Changing a nanobody against an actinomycete UPF0303 protein

The target, UPF0303 protein SAMN05428996_0031 from Actinomycetes, possibly one domain of it: MAPADPAPDPAPDPAPDPALHALVSELAAQEERLQFDRFDEDDAWALGCRLVDLARERDLPVVVDVRRGGQQLFHAALRGTTPDNDRWVERKVRVVERFGASSYLVGRRLAARGEVLDARAGVDPAQYATHGGAFPVRVRGVGVVGAVTVSGLPQAQDHALVVEAVQAHLDQRRG

The starting binder, a nanobody of 113 residues: QVQLQESGGGLVQAGGSLRLSCAASGNISLVFLMGWYRQAPGKEREFVAAISESKETYYADSVKGRFTISRDNAKNTVYLQMNSLKPEDTAVYYCASLYPEYWGQGTQVTVSS

The two are predicted to dock like this:
């Protein structure tokens, strides 16, 4: 089974869709709201396990990856995935590391401008995926220190699964 | 996984009002941005309004000041209050989740002059 990761980015469009602008605004607000007070190895373990539990309960063929400061703290490849999913993880993580925003938000911002990430911007497009599934680990007062990533579903669903897990993790810590 | 059910469409005279409702069911934890699109005969489907889980609202320019979107999170229901209706508002109105994308079946709104 070929990886079912993301739909192709749309071609440039001079007349942006107002719903796409609403989505971009909401994704930006989501990332501003979903910040950590700290992010240590125990957080990475708990978050990674939560994602695996959700995915197994729903029989989802995904790879889950959590990293901080260049260190892979959690990685699990579930039934139905291939090594290509690992390559998608790396490409999505590079977007978070380079742009400080989720791979979904970056992709939707480009689409809203009718743009694609390509070699003319000094970027090797083969090394990046501006598709949903990688979410920044942002620590209040510090900035982006890592990424939580899912690969294996349509891009909106990859992103949604990560966000669900991050939200639940943060809610549990607040009580 | 998410089902969307619209109601409240119908026939109304220009200047009148209608209220559309959209009830969401299923795995509603996946729905944080909901909204309305409309499609008039021979035209492309167009955005009307959206509302987030935190109740931030977004409107197409053509409906600002006339339409109000609201949300009851306890009932997982989104409402579109349409006032000062014009014949050009005639369309099938679709409820949508914008993330992940789910669509309702649509409800007809007809505004007579």
């Amino acid at each position: 089974m070929a990886p079912a990761d993301p739909a192709p980015d749309p071609a440039p469009d001079p007349a942006p869709d107002p719903a796409l602008h609403a989505l971009v605004s909401e994704l930006a607000a989501q990332e501003e709201r979903l910040q950590f007070d700290r992010f240590d190895e125990d957080d990475a373990w708990a978050l990674g396990c939560r994602l695996v539990d959700l995915a197994r309960e729903r029989d989802l063929p995904v790879v889950v990856d959590v990293r901080r400061g260049g260190q892979q703290l959690f990685h699990a490849a579930l039934r139905g995935t291939t090594p290509d999913n690992d390559r998608w993880v790396e490409r999505k993580v590079r977007v978070v590391e380079r742009f400080g925003a989720s791979s979904y938000l970056v992709g939707r911002r480009l689409a809203a401008r009718g743009e694609v990430l390509d070699a003319r911007a000094g970027v090797d497009p083969a090394q990046y995926a501006t598709h949903g599934g990688a979410f920044p680990v942002r620590v209040r007062g510090v900035g982006v220190v890592g990424a939580v990533t899912v690969s294996g579903l349509p891009q909106a669903q990859d992103h949604a699964l990560v966000v669900e897990a991050v939200q639940a993790h943060l809610d549990q810590r607040r009580g | 996984q998410v089902q969307l059910q619209e109601s409240g469409g119908g026939l109304v005279q220009a200047g009148g009002s209608l209220r559309l409702s959209c009830a969401a069911s299923g795995n509603i934890s996946l729905v944080f941005l909901m909204g309305w699109y409309r499609q008039a005969p021979g035209k492309e489907r167009e955005f009307v309004a959206a509302i987030s889980e935190s109740k931030e609202t977004y409107y197409a320019d053509s409906v600002k000041g006339r339409f109000t979107i609201s949300r009851d999170n306890a009932k997982n229901t989104v409402y579109l209050q349409m006032n000062s209706l014009k014949p050009e508002d005639t369309a099938v109105y679709y409820c949508a989740s914008l993330y992940p994308e789910y669509w309702g079946q649509g409800t007809q709104v007809t505004v007579s002059s």

The site is largely helical. At the start, binder F32, L33, S52 and Y58 gather around target A22, L23, S25 and E26, with S52 and Y58 hydrogen bonding to E26. Framework F47 rests on target P18 and A19, while CDR3 Y99 reaches target L23, Y104, H159 and A160.

All structures and binding outcomes here are computed predictions, with no measured affinities behind them. Numbering runs sequentially along each chain, without an antibody scheme. Changes are always in the binder, and each variant is compared with the parent, the best design so far.

How would binding shift if the binder took on Y58D+Y99G? In CDR2, Y58 lies against target A22, S25 and E26 and hydrogen bonds to E26. In CDR3, Y99 touches target L23, Y104, H159 and A160.

Prediction: It would likely weaken greatly, and the parent stays. No reliable pose emerges. Both rings are gone, and aspartate would put a negative charge near target E26, so either change could be responsible.

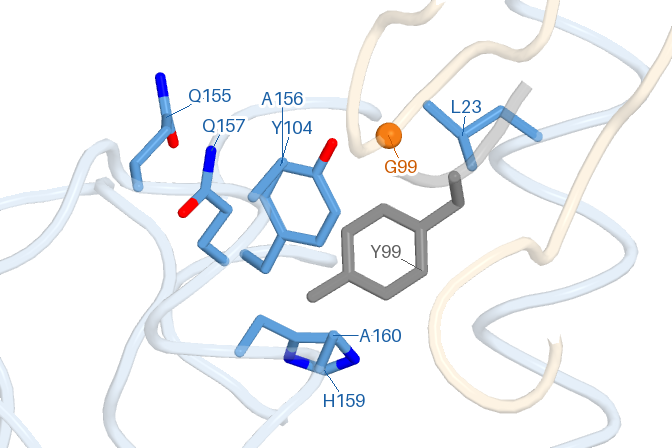
Y99G near target L23, Y104, H159 and A160, with the old side chain gray, the new one orange and target residues blue. Each close-up shows one of several predicted models, with close polar atoms joined by dashes; some don't hold up in repeat predictions, and the text doesn't count them.

If S29A+S52H+Y58K were built, would it beat the parent? CDR1 S29 grazes target E164, while S52 and Y58 in CDR2 both hydrogen bond to target E26.

Prediction: Probably not; it would fall far short and is dropped. The binder cannot be placed with confidence. Lysine might seem a good partner for glutamate, but it probably cannot stand in for a flat ring against the helix, and histidine may crowd position 52.

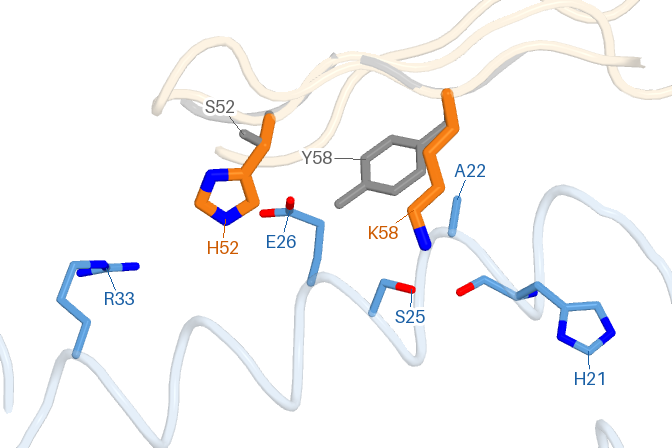
Y58K and S52H laid onto the parent's pose, near target A22, S25, E26 and R33.

Is S52D+Y99D likely to strengthen binding? S52 hydrogen bonds to target E26, and Y99 occupies the patch around target L23 and Y104.

Prediction: No, it probably weakens it severely, so the starting design remains the parent. The pose is again uncertain. One carboxylate would face target E26 and the other a largely nonpolar surface, both plausible penalties.

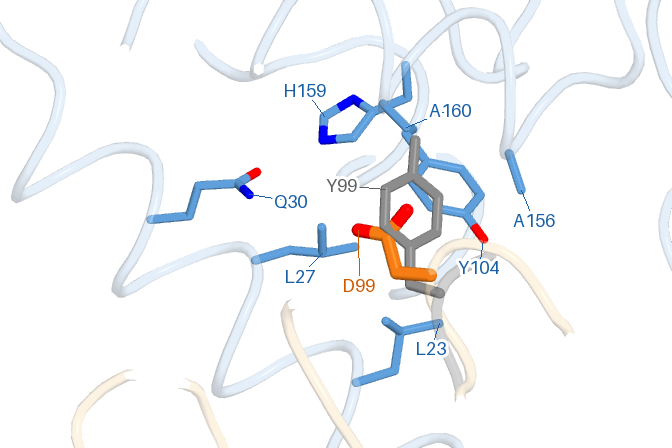
Y99D laid onto the parent's pose, near target L23, Y104, H159 and A160.

What would I28S do to binding? This CDR1 isoleucine has no lasting contact with the target.

Prediction: It would probably strengthen it, and the variant becomes the parent. Serine makes no lasting contact either, so the interface does not explain the gain.

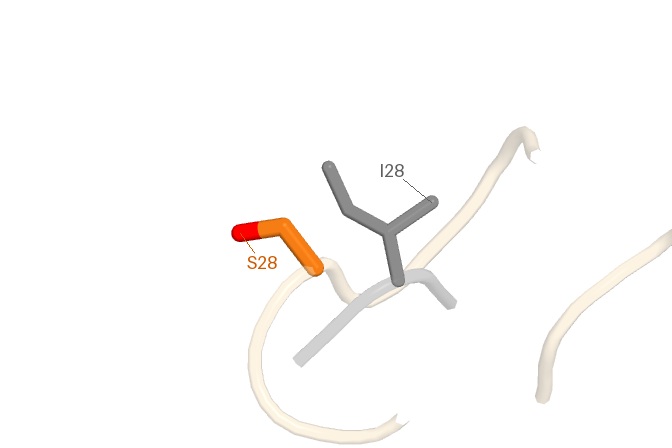
I28S, with no target residue close enough to be drawn.

Would an L98I+Y99L variant outdo the parent? In the parent's CDR3, L98 brushes target A19 and L23, and Y99 rests on L23.

Prediction: Most likely, yes, and both changes carry forward. I98 settles against target L23, and L99 touches L23, Y104 and H159. Binder F32 moves from target E26 to A160 and V163, and binder E101 meets A156, while S52 loses its packing against E26 and Y58 its hydrogen bond. Aliphatic side chains may fit this nonpolar patch better, though neither change can be credited alone.

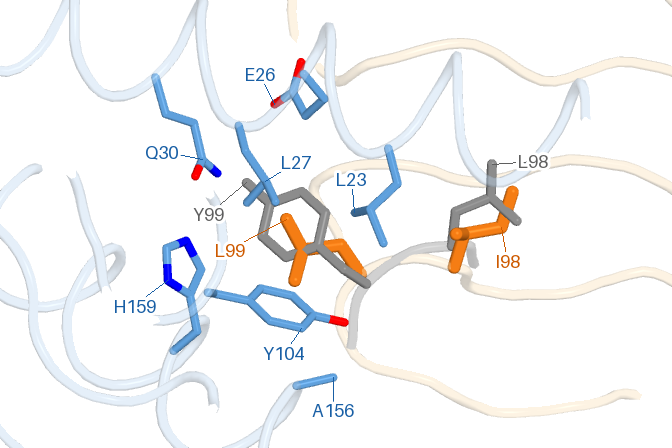
Y99L and L98I, with target L23, L27, Y104 and H159.

Is P100I likely to strengthen binding? This CDR3 proline sits against target Q157 and A160.

Prediction: Yes, likely, and it is kept. Isoleucine only skims target A156, but the pose shifts. Binder F32 trades target A160 and V163 for E26 and Q30, S52 returns to E26, and Y58 leaves S25. Removing proline's backbone constraint may let the binder seat better on the E26 helix.

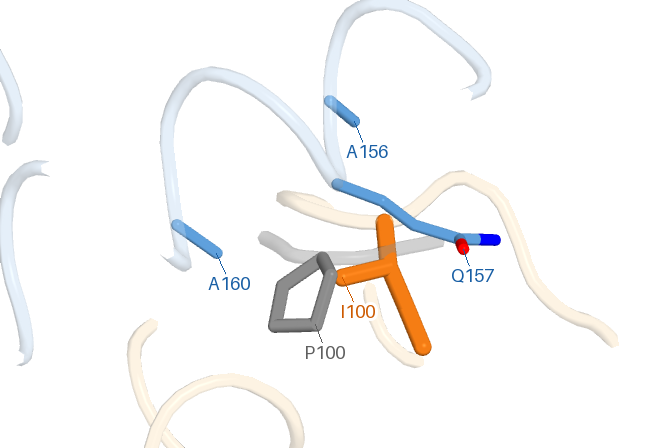
P100I beside target A156, Q157 and A160.

How would binding respond to S52Y+Y58S? S52 touches target E26, and Y58 lies along A22 and E26, once more hydrogen bonding to the latter.

Prediction: It would likely weaken sharply, and the parent stands. No dependable pose is found. The exchange keeps the same side chains, which suggests that placement matters: a ring may not fit at 52, and serine may not reach from 58.

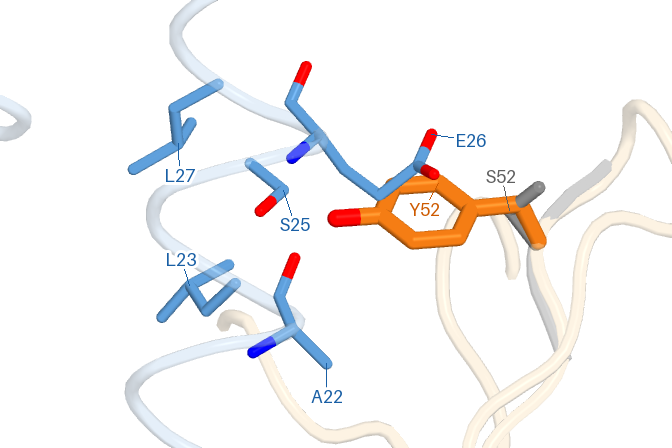
S52Y laid onto the parent's pose, near target A22, L23, S25 and E26.

Assuming S52N+E101Q were built, would it beat the parent? S52 lies against target E26, and CDR3 E101 lightly touches target Y104 and R108.

Prediction: Probably not; it would fall short and is set aside. In a shifted pose, N52 only grazes E26 and Q101 has no steady partner. Binder N27 gains a hydrogen bond to target E164, but Y58 loses E26 and F32 loses Q30. Asparagine may disturb the fit around E26, and neutralizing E101 may remove a weak attraction to R108.

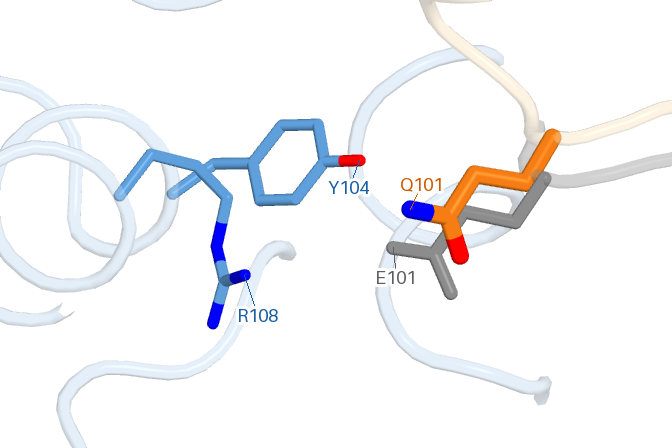
E101Q near target Y104 and R108.

Is S54Q+L99N likely to improve binding? CDR2 S54 has only marginal contact with target E26. L99 touches target L23 and Y104, and its backbone hydrogen bonds to Y104.

Prediction: Yes, likely, making this the new parent. The pose shifts, Q54 reaches target R33, and binder I100 closes on A156. N99 gives up the side-chain packing but keeps the backbone bond. Glutamine's longer reach may be the benefit, although the changes are not separated.

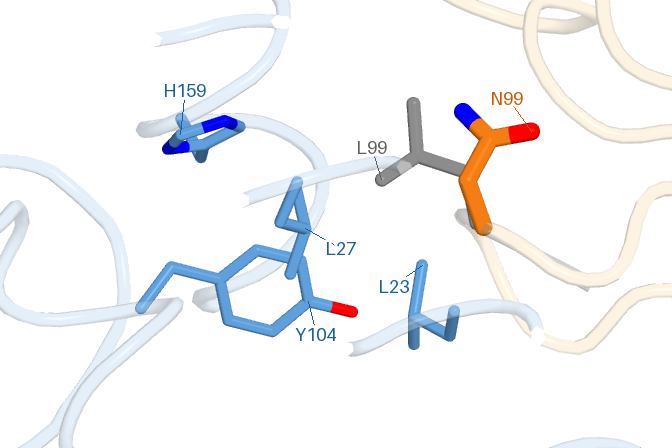
L99N among target L23, L27, Y104 and H159.

How would binding shift with Q54F+N99L? Q54 rests against target R33, and N99 holds Y104 through its backbone.

Prediction: It would likely weaken greatly, so Q54 and N99 stay. L99 recovers its contacts with target L23 and Y104, but F54 hardly reaches R33. As the pose moves, binder E53 forms a salt bridge with R33 yet comes close to the like-charged E26. S52 loses E26, and F32 loses Q30. Since leucine served at 99 before, phenylalanine is the likelier cause.

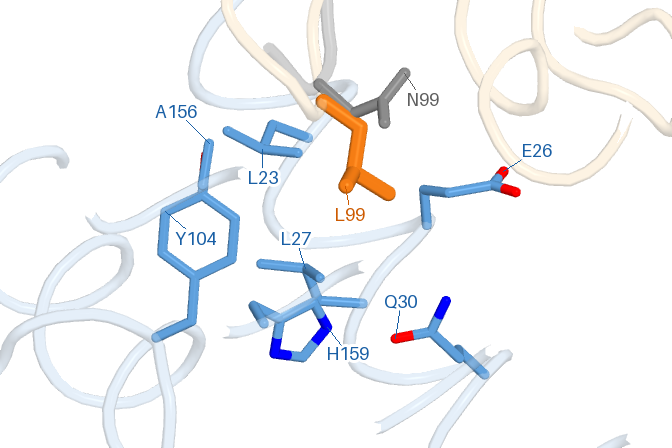
N99L with target L23, E26, Y104 and H159.

Would a variant carrying E101S bind better than the parent? E101 just brushes target R108.

Prediction: Probably not; it would fall short and is discarded. Serine finds no steady contact, the pose shifts, and binder F32 loses target Q30. A weak charge attraction to R108 may help orient this parent.

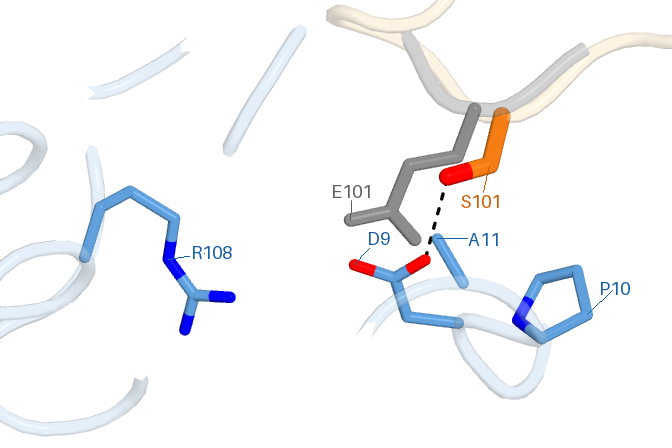
E101S near target D9, P10, A11 and R108.

Is E56R+N99L likely to strengthen binding? CDR2 E56 grazes target E26, and N99 makes its backbone hydrogen bond to Y104.

Prediction: Yes, likely, and both changes are adopted. The pose adjusts, and R56 lies against E26 and forms a salt bridge with it. L99 keeps the backbone bond and adds side-chain contact with Y104. Turning repulsion into attraction is a plausible reason, though leucine may contribute. Its presence here also strengthens the earlier suspicion of F54.

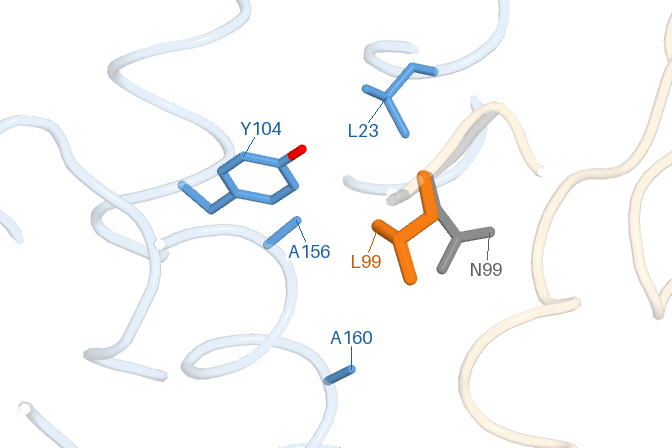
N99L beside target L23, Y104, A156 and A160.

How would binding shift if the binder took on S29A+E101S? S29 now sits against target E164, and E101 no longer has a steady partner.

Prediction: It would probably not shift, and the parent is retained. A29 still touches E164, and S101 stays free. E101S was costly before, so the glutamate may matter only when it reaches R108, unless S29A masks a loss.

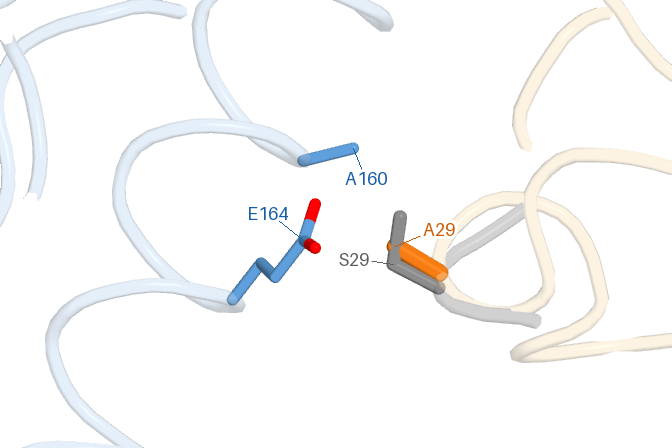
S29A next to target A160 and E164.

If S29A+M34L were built, would it beat the parent? S29 contacts target E164, while M34 in CDR1 makes no stable target contact.

Prediction: Probably not; they would be even, so the parent stays. L34 remains off the interface. A29 and binder L30 pick up target A160 and binder N27 hydrogen bonds to E164, but F32 loses Q30. These gains and losses may cancel.

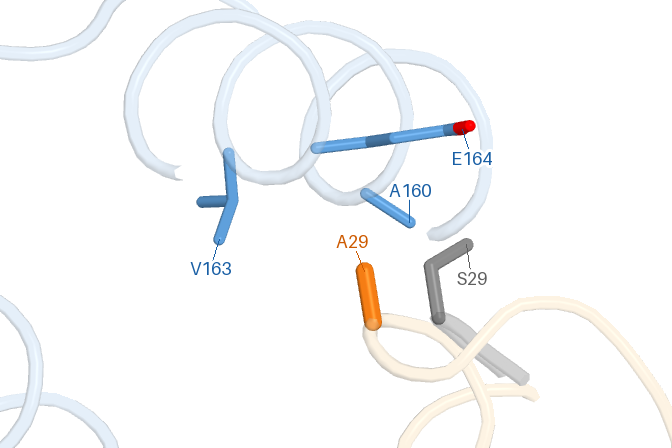
S29A with target A160, V163 and E164.

Is S29A+V31L+E53D likely to strengthen binding? S29 touches target E164. Neither CDR1 V31 nor CDR2 E53 holds a steady contact.

Prediction: Yes, likely, and all three carry forward. A29 keeps E164, L31 stays clear of the target, and D53 lightly touches target R33. S29A brought no net gain in earlier pairings, which points toward the other changes, but the contacts explain little.

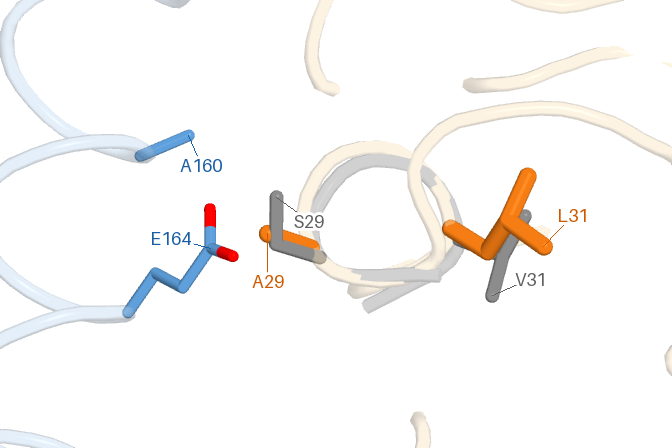
S29A and V31L near target A160 and E164.

What would Y58G+I100L do to binding? Y58 covers target A22, S25 and E26 and hydrogen bonds to E26. I100 skims target A156 and Q157.

Prediction: It would likely weaken it greatly, and the variant is dropped. Glycine holds no steady contact. L100 meets target Q157, binder A29 gains A160 and N27 hydrogen bonds to E164, evidently without compensating. Losing the tyrosine is the probable cause, since every variant replacing it fares far worse, though always alongside other changes.

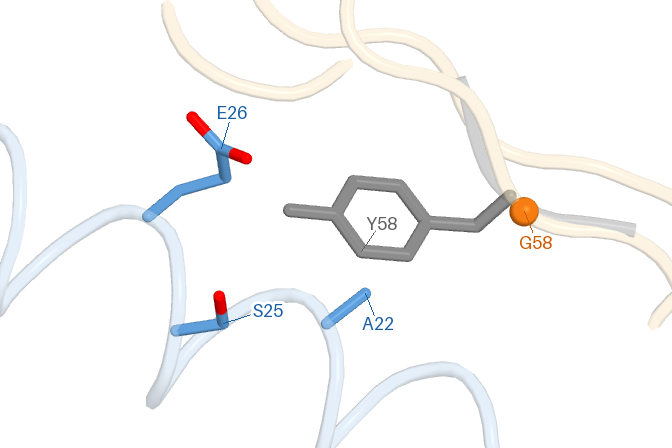
Y58G facing target A22, S25 and E26.

The best design carries I28S+S29A+V31L+E53D+S54Q+E56R+L98I+Y99L+P100I. It has a confidently modelled interface and is predicted to bind far better than the start.

Its sequence: QVQLQESGGGLVQAGGSLRLSCAASGNSALLFLMGWYRQAPGKEREFVAAISDQKRTYYADSVKGRFTISRDNAKNTVYLQMNSLKPEDTAVYYCASILIEYWGQGTQVTVSS

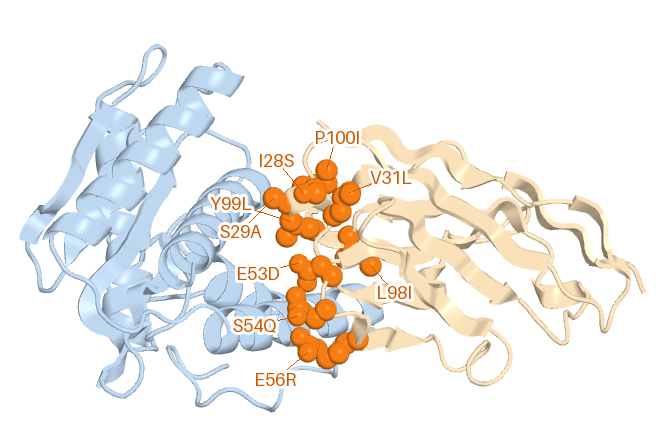
The final complex, with the target pale blue, the binder pale orange and side chains that differ from the start as orange spheres.

The predictions favor a binder built around target E26, with a small serine at 52 to hydrogen bond to it, arginine at 56 for a salt bridge, and tyrosine at 58 to bond to it while covering A22 and S25. Glutamine at 54 extends the interface to target R33.

Nonpolar side chains carry the rest. Binder F32 lies against target L23, E26, L27 and Q30, L33 against A22 and L23, and F47 against P18 and A19, though these positions are never varied. In CDR3, the predictions favor isoleucine over proline at 100, together with I98 against target A19 and L99 against Y104 and A156. Position 99 also accepts asparagine, which preserves the backbone bond to Y104.

The predictions argue against replacing Y58, enlarging S52, putting phenylalanine at 54, or bringing acidic side chains close to target E26. Glycine and aspartate at 99 are also suspect. All these warnings come from combined changes, and extra contacts near target A160 and E164 do not appear to make up for a looser hold on the E26 helix.